The target is a sortase from Nocardioides, possibly a single domain of it: MPASADTSAAATKAVPSDGTPRDARLTIRAVGIHRLPVIAYRGKTDDAPGTRIQNRGIAAASNGPQGGTGPGGIGNYQVAAHRTSHGGVFRHTPSLHRGDKVIVDVRRWRYVYVVKKTRWVSFRSAKSLRAQRAEVPGHPGQKATRAYITISTCATPEDHARGNYWTDSLGNPEHRIDKVGVLVARLPNPFWKPQQR

The starting binder is a nanobody (VHH) of 122 residues: QVQLQESGGGLVQAGGSLRLSCAASGTISSILSMGWYRQAPGKEREFVATILINGSTLYADSVKGRFTISRDNAKNTVYLQMNSLKPEDTAVYYCAVPPWVPGSDTELDDYWGQGTQVTVSS

Structure prediction before any mutation:
């Protein structure tokens, strides 16, 4: 029996969620992330509330007018975590390649995204920030018809290697490395336990 | 810009071994990791192994215990030692390096090699 043959043939099609913000678990095997907690909150990427969540050594998912959608939802599910501090759980996410899978488990569903592109984001550019936070990542003003994920982390080592030691008032470097994925499947969550009566 | 050259593929009997190489050249000062992927006919490309900048290694479940990734930093070369090969390992093997260091808010492409064929006969 083939080692890899059963996943795409058995998978439920890319059925988006209703976009409700919810806490979730993140798995990205290509960079050694396994069931990392993702805490939903109202805000925008890398604001103070999101930073407090990230300081727990976990990921934060912003939602609201300048935030994103919930897990599996049409729009931009924006997930951020620290690169080098507080355990650096996104230390290796810049190593993701096109085709790598990003798995988000929430309640009874497993949402599978596939990485499509990398974006270099400057927090010193309002245009760059609007593009990061847009419904369609990179395309502000375009209405989303697909479910996207943005996996975002600080580019501190890359900025420093280029002589860029600028920081904002929260101590963040200028740049982010974002991995953008598109939802390709919804599967049953293998960790979901049916309610006992 | 980075250029990747795979080598070491070929035909081998089940149970045999092969060692793939991936040499990187060009503007390489910011390589974060190097990874191996494979694609069998009619299938999607799948992750095989990666070696991260700090030397940590990660493997797909289907190859754990049989494949070993390693790096020679002096040569900017990554190796994939493939032992106990099975017919299911038959595929084109690609190495990849994630993009690094742009100065703008633009879409970036990964760097991929041309691939090397591995065929495992029974």
């Amino acid at each position: 029996m083939p080692a890899s043959a059963d996943t795409s043939a058995a998978a439920t099609k890319a059925v988006p969620s209703d976009g409700t913000p919810r806490d979730a678990r993140l798995t990205i095997r290509a960079v050694g992330i396994h069931r990392l907690p993702v805490i939903a909150y109202r805000g925008k990427t890398d604001d103070a509330p999101g930073t407090r969540i990230q300081n727990r050594g976990i990921a934060a998912a912003s939602n609201g007018p300048q935030g994103g959608t919930g897990p599996g939802g049409i729009g931009n599910y924006q997930v951020a975590a620290h690169r080098t501090s507080h355990g650096g759980v996104f230390r290796h996410t810049p190593s993701l390649h096109r085709g790598d899978k990003v798995i988000v488990d929430v309640r009874r569903w497993r949402y599978v995204y596939v990485v499509k592109k990398t974006r270099w984001v400057s927090f010193r550019s309002a245009k760059s920030l609007r593009a990061q936070r847009a419904e369609v990542p990179g395309h502000p003003g375009q209405k989303a018809t697909r479910a996207y994920i943005t996996i975002s982390t600080c580019a501190t080592p890359e900025d420093h290697a280029r002589g860029n030691y600028w920081t904002d008032s929260l101590g963040n470097p200028e740049h982010r490395i974002d991995k953008v994925g598109v939802l390709v499947a919804r599967l049953p969550n293998p960790f979901w336990k049916p309610q006992q009566r | 810009q980075v250029q990747l050259q795979e080598s070491g593929g070929g035909l081998v009997q089940a149970g045999g071994s092969l060692r793939l190489s991936c040499a990187a050249s060009g503007t390489i000062s910011s390589i974060l990791s190097m990874g191996w992927y494979r694609q069998a006919p009619g299938k999607e490309r799948e992750f095989v192994a990666t070696i991260l900048i700090n030397g940590s290694t990660l493997y797909a479940d289907s190859v754990k215990g049989r494949f070993t990734i390693s790096r020679d930093n002096a040569k900017n070369t990554v190796y994939l030692q493939m032992n106990s090969l099975k017919p299911e390992d038959t595929a084109v093997y690609y190495c990849a390096v994630p993009p690094w260091v742009p100065g703008s808010d633009t879409e970036l492409d990964d760097y991929w090699g041309q691939g090397t064929q591995v065929t495992v006969s029974s």

Residues are numbered sequentially along each chain, not by an antibody scheme. The site on the target includes a stretch of helix and loop from R91 to R98, followed by D100 and K101, and a strand from K117 to S122 that carries the aromatic W120. Target residues A30, V31, S128, E158, R162, H175 and I177 also belong to this mixed surface of charged, polar and nonpolar side chains.

Every structure and outcome here comes from computational prediction of the complex and its interface, and none is measured. Each candidate makes one or two swaps in the running best. At first that is the starting nanobody, which cannot be placed on the target with confidence.

## Candidate 1: position 97

Swapping V to P at position 97, near the start of the binder's CDR3 loop, is predicted to weaken binding. Proline restricts the backbone and removes a hydrogen bond donor, but neither version has a reliable pose, so contacts cannot explain the loss.

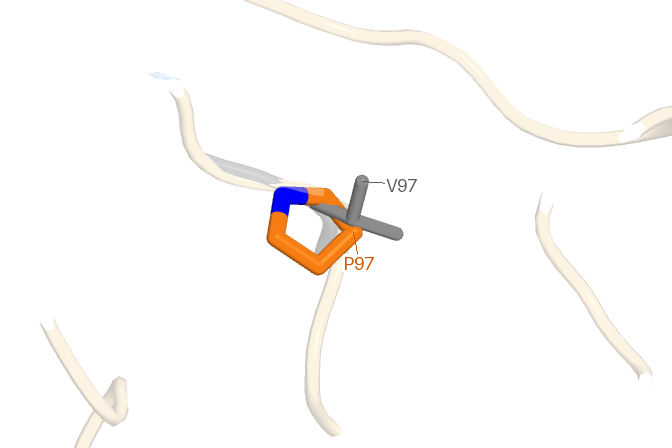
V to P at position 97, with the old binder laid onto the new pose, the old side chain gray and the new one orange; target residues, blue in other close-ups, are too distant to draw. Here and below, any dashes link polar atoms that lie close in one sampled model; the description keeps to bonds found in a majority of the models.

## Candidate 2: position 96

With A to V at position 96 in CDR3, predicted binding is essentially unchanged. The larger valine rests against target H97, whereas the alanine had no dependable placement. That contact brings no clear advantage, and the swap is not kept.

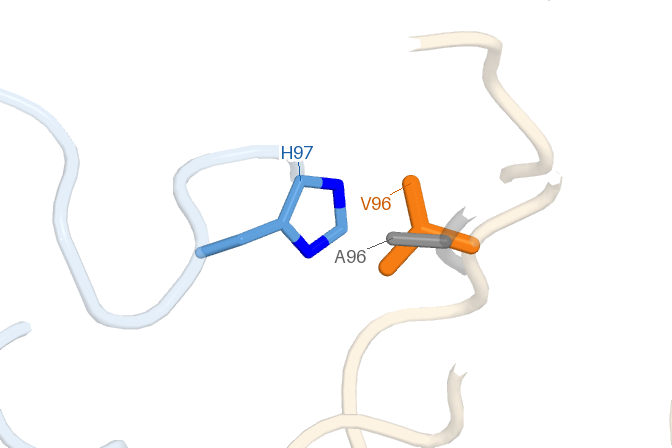
A to V at position 96, with target H97.

## Candidate 3: position 103

The candidate with G to R at position 103 in CDR3 ranks about the same as the start. The arginine only grazes target W120 and R162, which may be too little contact to matter. The glycine stays.

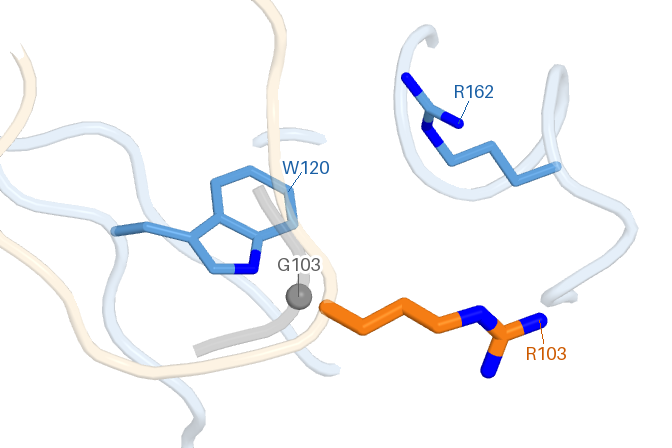
G to R at position 103, with target W120 and R162.

## Candidate 4: positions 104 and 110

Together, S to L at position 104 and D to S at position 110 reduce predicted binding. CDR3 gains a hydrophobic side chain and loses a negative charge. The pose is uncertain before and after, and neither swap can be singled out.

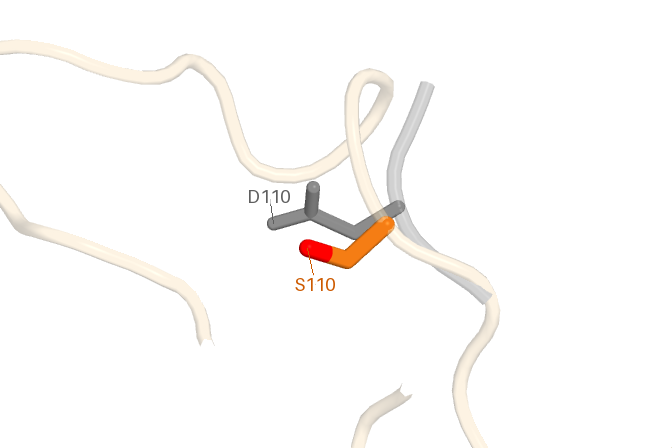
D to S at position 110, with the old binder laid onto the new pose and no target residue in range.

## Candidate 5: positions 50 and 102

A nanobody with T to W at position 50 in CDR2 and P to F at position 102 in CDR3 is expected to be a weaker binder. Aromatic rings can bury a lot of surface when a pocket receives them, but no trustworthy pose emerges here, and the cause of the decline is unresolved.

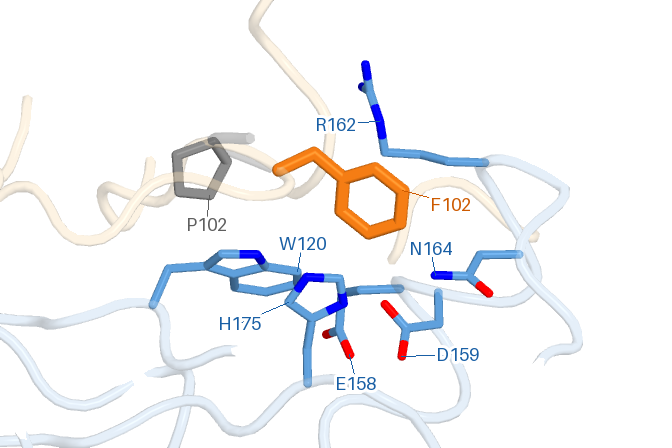
P to F at position 102, with target residues including W120, E158, R162 and H175.

## Candidate 6: positions 97 and 104

Combining V to H at position 97 with S to V at position 104 ranks worse. Again there are no reliable contacts to compare. Both candidates that replace binder V97 fall behind, which hints that valine suits this position, although the second swap clouds that inference.

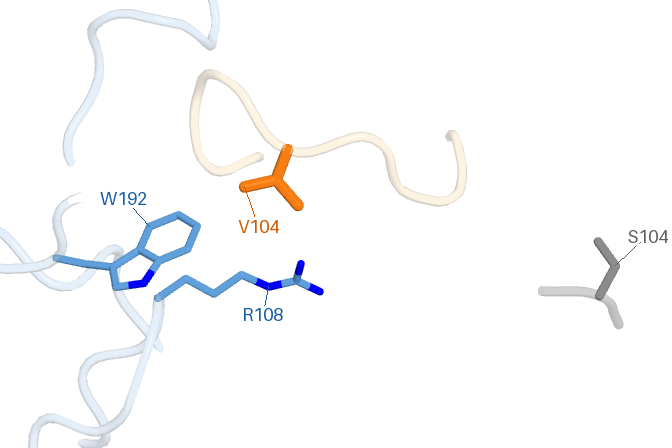
S to V at position 104, with the old binder laid onto the new pose and target R108 and W192 drawn.

## Candidate 7: position 96

Changing A to H at position 96 lowers predicted binding, and the start remains the running best. Valine here lay against target H97, but histidine leaves the pose unsettled. The position may tolerate a small nonpolar group more readily than a bulkier, polar ring.

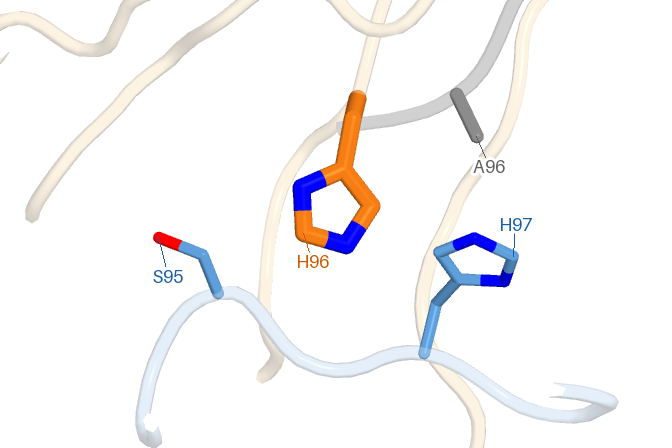
A to H at position 96, with target S95 and H97.

## Candidate 8: positions 98 and 110

Swapping P to M at position 98 and D to E at position 110 is predicted to strengthen binding greatly. The nanobody, previously hard to place, now takes a defined pose. In CDR3, M98 packs against target T118. Binder E110 lies against target H97 and R98, forming a hydrogen bond to the backbone of R98 and a salt bridge with its side chain.

Methionine lifts proline's backbone constraint and offers a flexible nonpolar chain, while glutamate carries aspartate's charge one carbon farther out. Either or both could account for the gain. The pair is carried forward as the new running best.

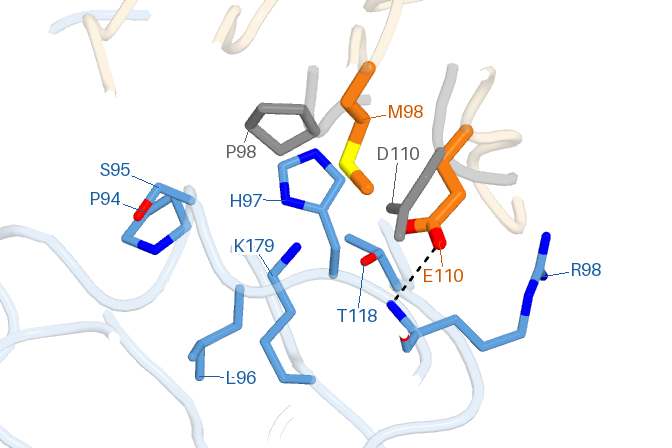
P to M at position 98 and D to E at position 110, with target residues including H97, R98 and T118.

## Candidate 9: position 105

Predicted binding holds about level after D to T at position 105 in CDR3. The aspartate brushes target R119, W120 and S128, and the threonine brushes only W120, while binder S33 gains packing against target S95. The negative charge appears dispensable, but the swap is not adopted.

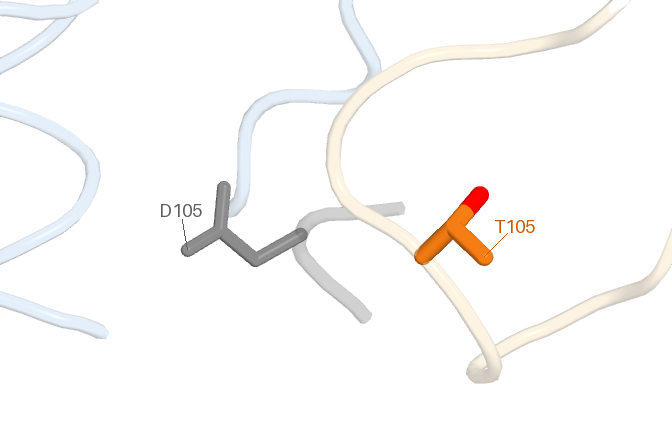
D to T at position 105, with the old binder laid onto the new pose and no target residue near enough to show.

## Candidate 10: positions 98 and 104

With M to S at position 98 and S to M at position 104, the design ranks far worse. Binder S98 lacks methionine's packing against target T118 and only skims target H97. Position 104 makes marginal contact with target W120 either way. The contacts suggest that shortening residue 98 does the damage, though the paired swaps cannot establish this.

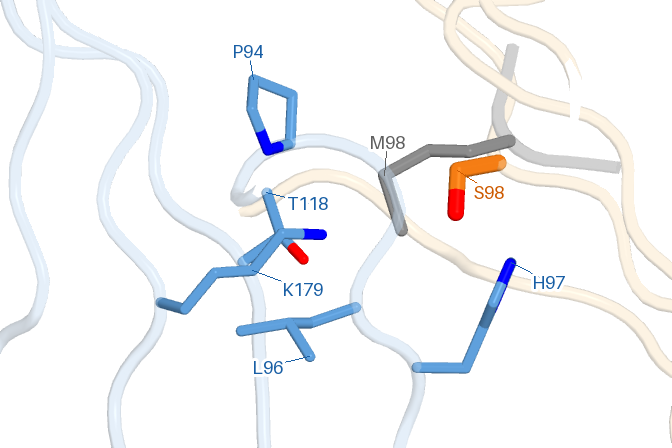
M to S at position 98, with target residues including H97 and T118.

## Candidate 11: position 100

The swap of W to D at position 100 in CDR3 sharply reduces predicted binding. The tryptophan packs against target W120 and R162, and the aspartate trades this for a salt bridge with R162. The binder's framework also gains contacts: E44 with target K101, E46 with target A30, and a backbone hydrogen bond from F47 to that same alanine.

These additions do not make up the loss. A broad ring against the target's tryptophan is probably worth more than a charge pair, whose partners must give up favorable interactions with water. Binder W100 stays.

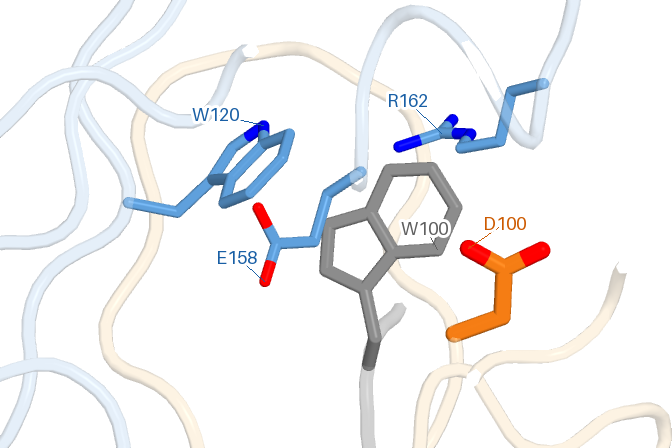
W to D at position 100, with target W120, E158 and R162.

## Candidate 12: position 50

Changing T to I at position 50 is expected to give a weaker binder. The threonine sits against target S95, whereas isoleucine finds no lasting contact. Binder M98 also loses its packing on target T118, and binder E44 comes close to the similarly charged target D100. Replacing a hydroxyl with a larger nonpolar group seems to disturb the fit well beyond CDR2, and the swap is dropped.

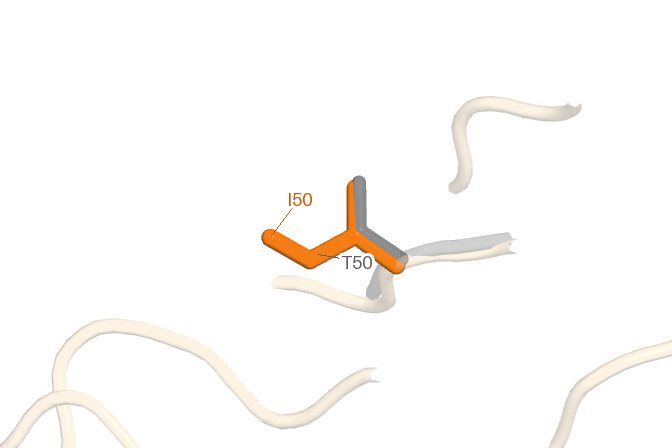
T to I at position 50, with the old binder laid onto the new pose and no target residue within drawing range.

## Candidate 13: position 30

In CDR1, S to A at position 30 makes little difference to predicted binding. Serine's faint contact with target R162 disappears, as does the packing of binder L108 on target W120. Neither looks essential, and the running best is unchanged.

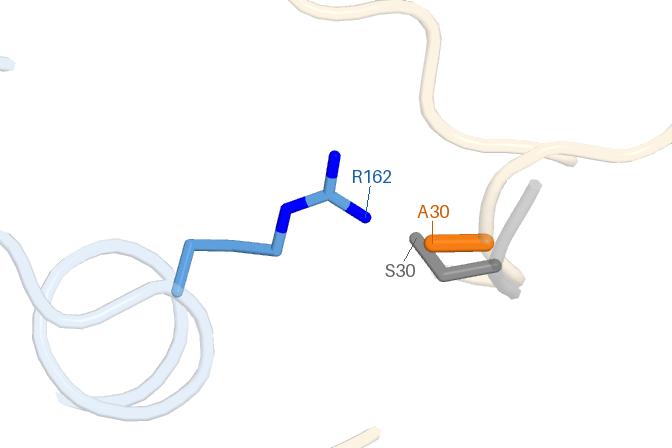
S to A at position 30, with target R162.

## Candidate 14: position 103

The design with G to N at position 103 ranks alongside the running best and is not kept. Glycine has no consistent partner on the target, and asparagine just reaches target W120. As with arginine earlier, a side chain here seems to find little to engage.

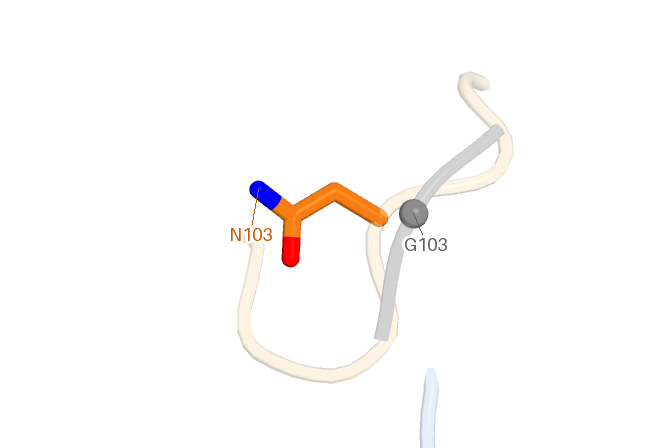
G to N at position 103, with no target residue close enough to appear.

## Candidate 15: position 106

Predicted binding is improved by T to G at position 106 in CDR3, and this becomes the running best. Both residues make a backbone-to-backbone hydrogen bond with target W120, so the contacts do not explain the gain. One possibility is that glycine, with its wider range of backbone angles, lets the loop meet the target strand with less strain.

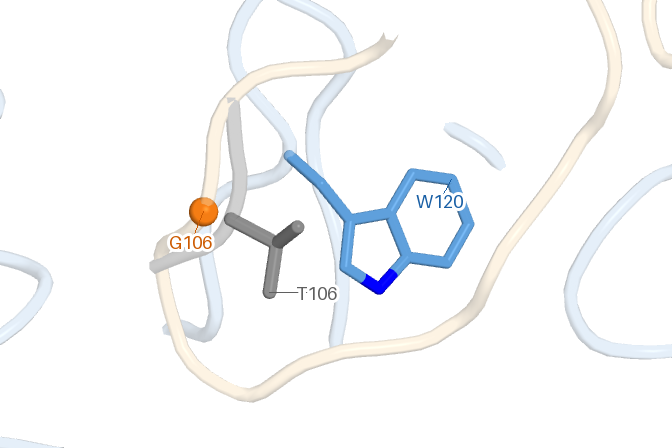
T to G at position 106, with target W120.

## Candidate 16: positions 100 and 110

Pairing W to F at position 100 with E to D at position 110 leaves predicted binding about the same. Phenylalanine preserves the packing against target W120 and R162 and adds target E158. Aspartate keeps glutamate's interactions with target H97 and R98, including the salt bridge, and adds hydrogen bonding to both. Elsewhere, binder R45 bonds to the backbone of target R98, and binder E107 meets target R119.

Extra contacts need not mean a better design, and neither swap is kept. Still, the result suggests that another aromatic ring can serve at 100 and either acid at 110. That hints, without isolating it, that position 98 mattered more in candidate 8.

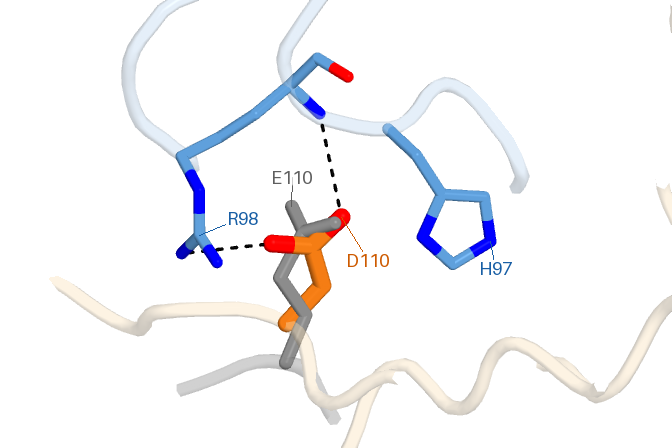
E to D at position 110, with target H97 and R98.

## Candidate 17: position 108

With L to A at position 108 in CDR3, the nanobody is expected to be a stronger binder, and the swap is kept. Alanine retains leucine's backbone hydrogen bond with target T118 and its packing against target T118 and W120.

The differences lie elsewhere. Binder L52 moves from target P94 and S95 to R91 and H92, binder M98 gains target H97, and binder W100 loses its packing against target R162. The smaller side chain may let the nanobody settle differently while holding the same strand.

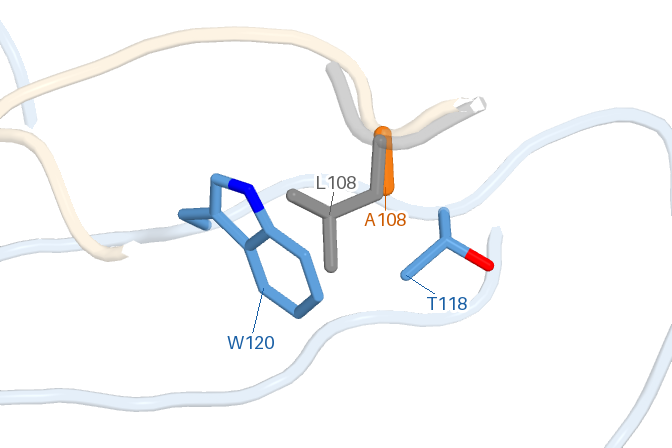
L to A at position 108, with target T118 and W120.

## The resulting design

Candidate 17 is the best overall: QVQLQESGGGLVQAGGSLRLSCAASGTISSILSMGWYRQAPGKEREFVATILINGSTLYADSVKGRFTISRDNAKNTVYLQMNSLKPEDTAVYYCAVMPWVPGSDGEADEYWGQGTQVTVSS

It carries P to M at position 98, T to G at position 106, L to A at position 108 and D to E at position 110, all in CDR3. It ranks far better than the start, and its interface is predicted with confidence.

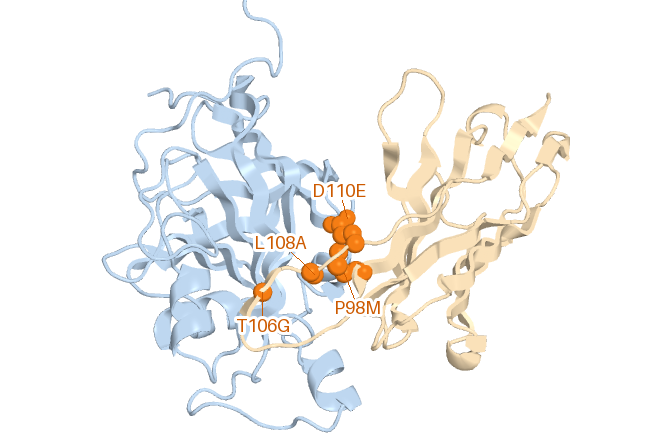
The whole final complex, with the target pale blue, the binder pale orange and side chains that differ from the start as orange spheres.

The predictions favor a binder whose CDR3 engages both the target strand around T118 and W120 and the target loop at H97 and R98. Along the strand, binder positions 106 and 108 make backbone hydrogen bonds, and small residues, glycine and alanine respectively, do better than the originals. Binder position 98 favors methionine, which spans target H97 and T118. Position 100 favors an aromatic ring, with the final tryptophan lying among target W120, A155, E158, H175 and I177. An acidic residue suits position 110, although the final glutamate holds target H97 and R98 through packing and hydrogen bonds, without the earlier salt bridge.

The rest of the binder supports this core. Its T50 rests on target S95 and its A96 on target H97, and both positions appear to prefer compact side chains. Binder L32 packs against target P94 and W120, while framework Y37 hydrogen bonds to target D100 and framework E44 pairs with target K101, though no swap tests these three.

The predictions argue against trading the ring at binder position 100 for aspartate or putting isoleucine at 50. More tentatively, they disfavor shortening residue 98, placing histidine at 96 or replacing V97. The swaps tried at binder positions 30, 103 and 105 offer little predicted gain or loss.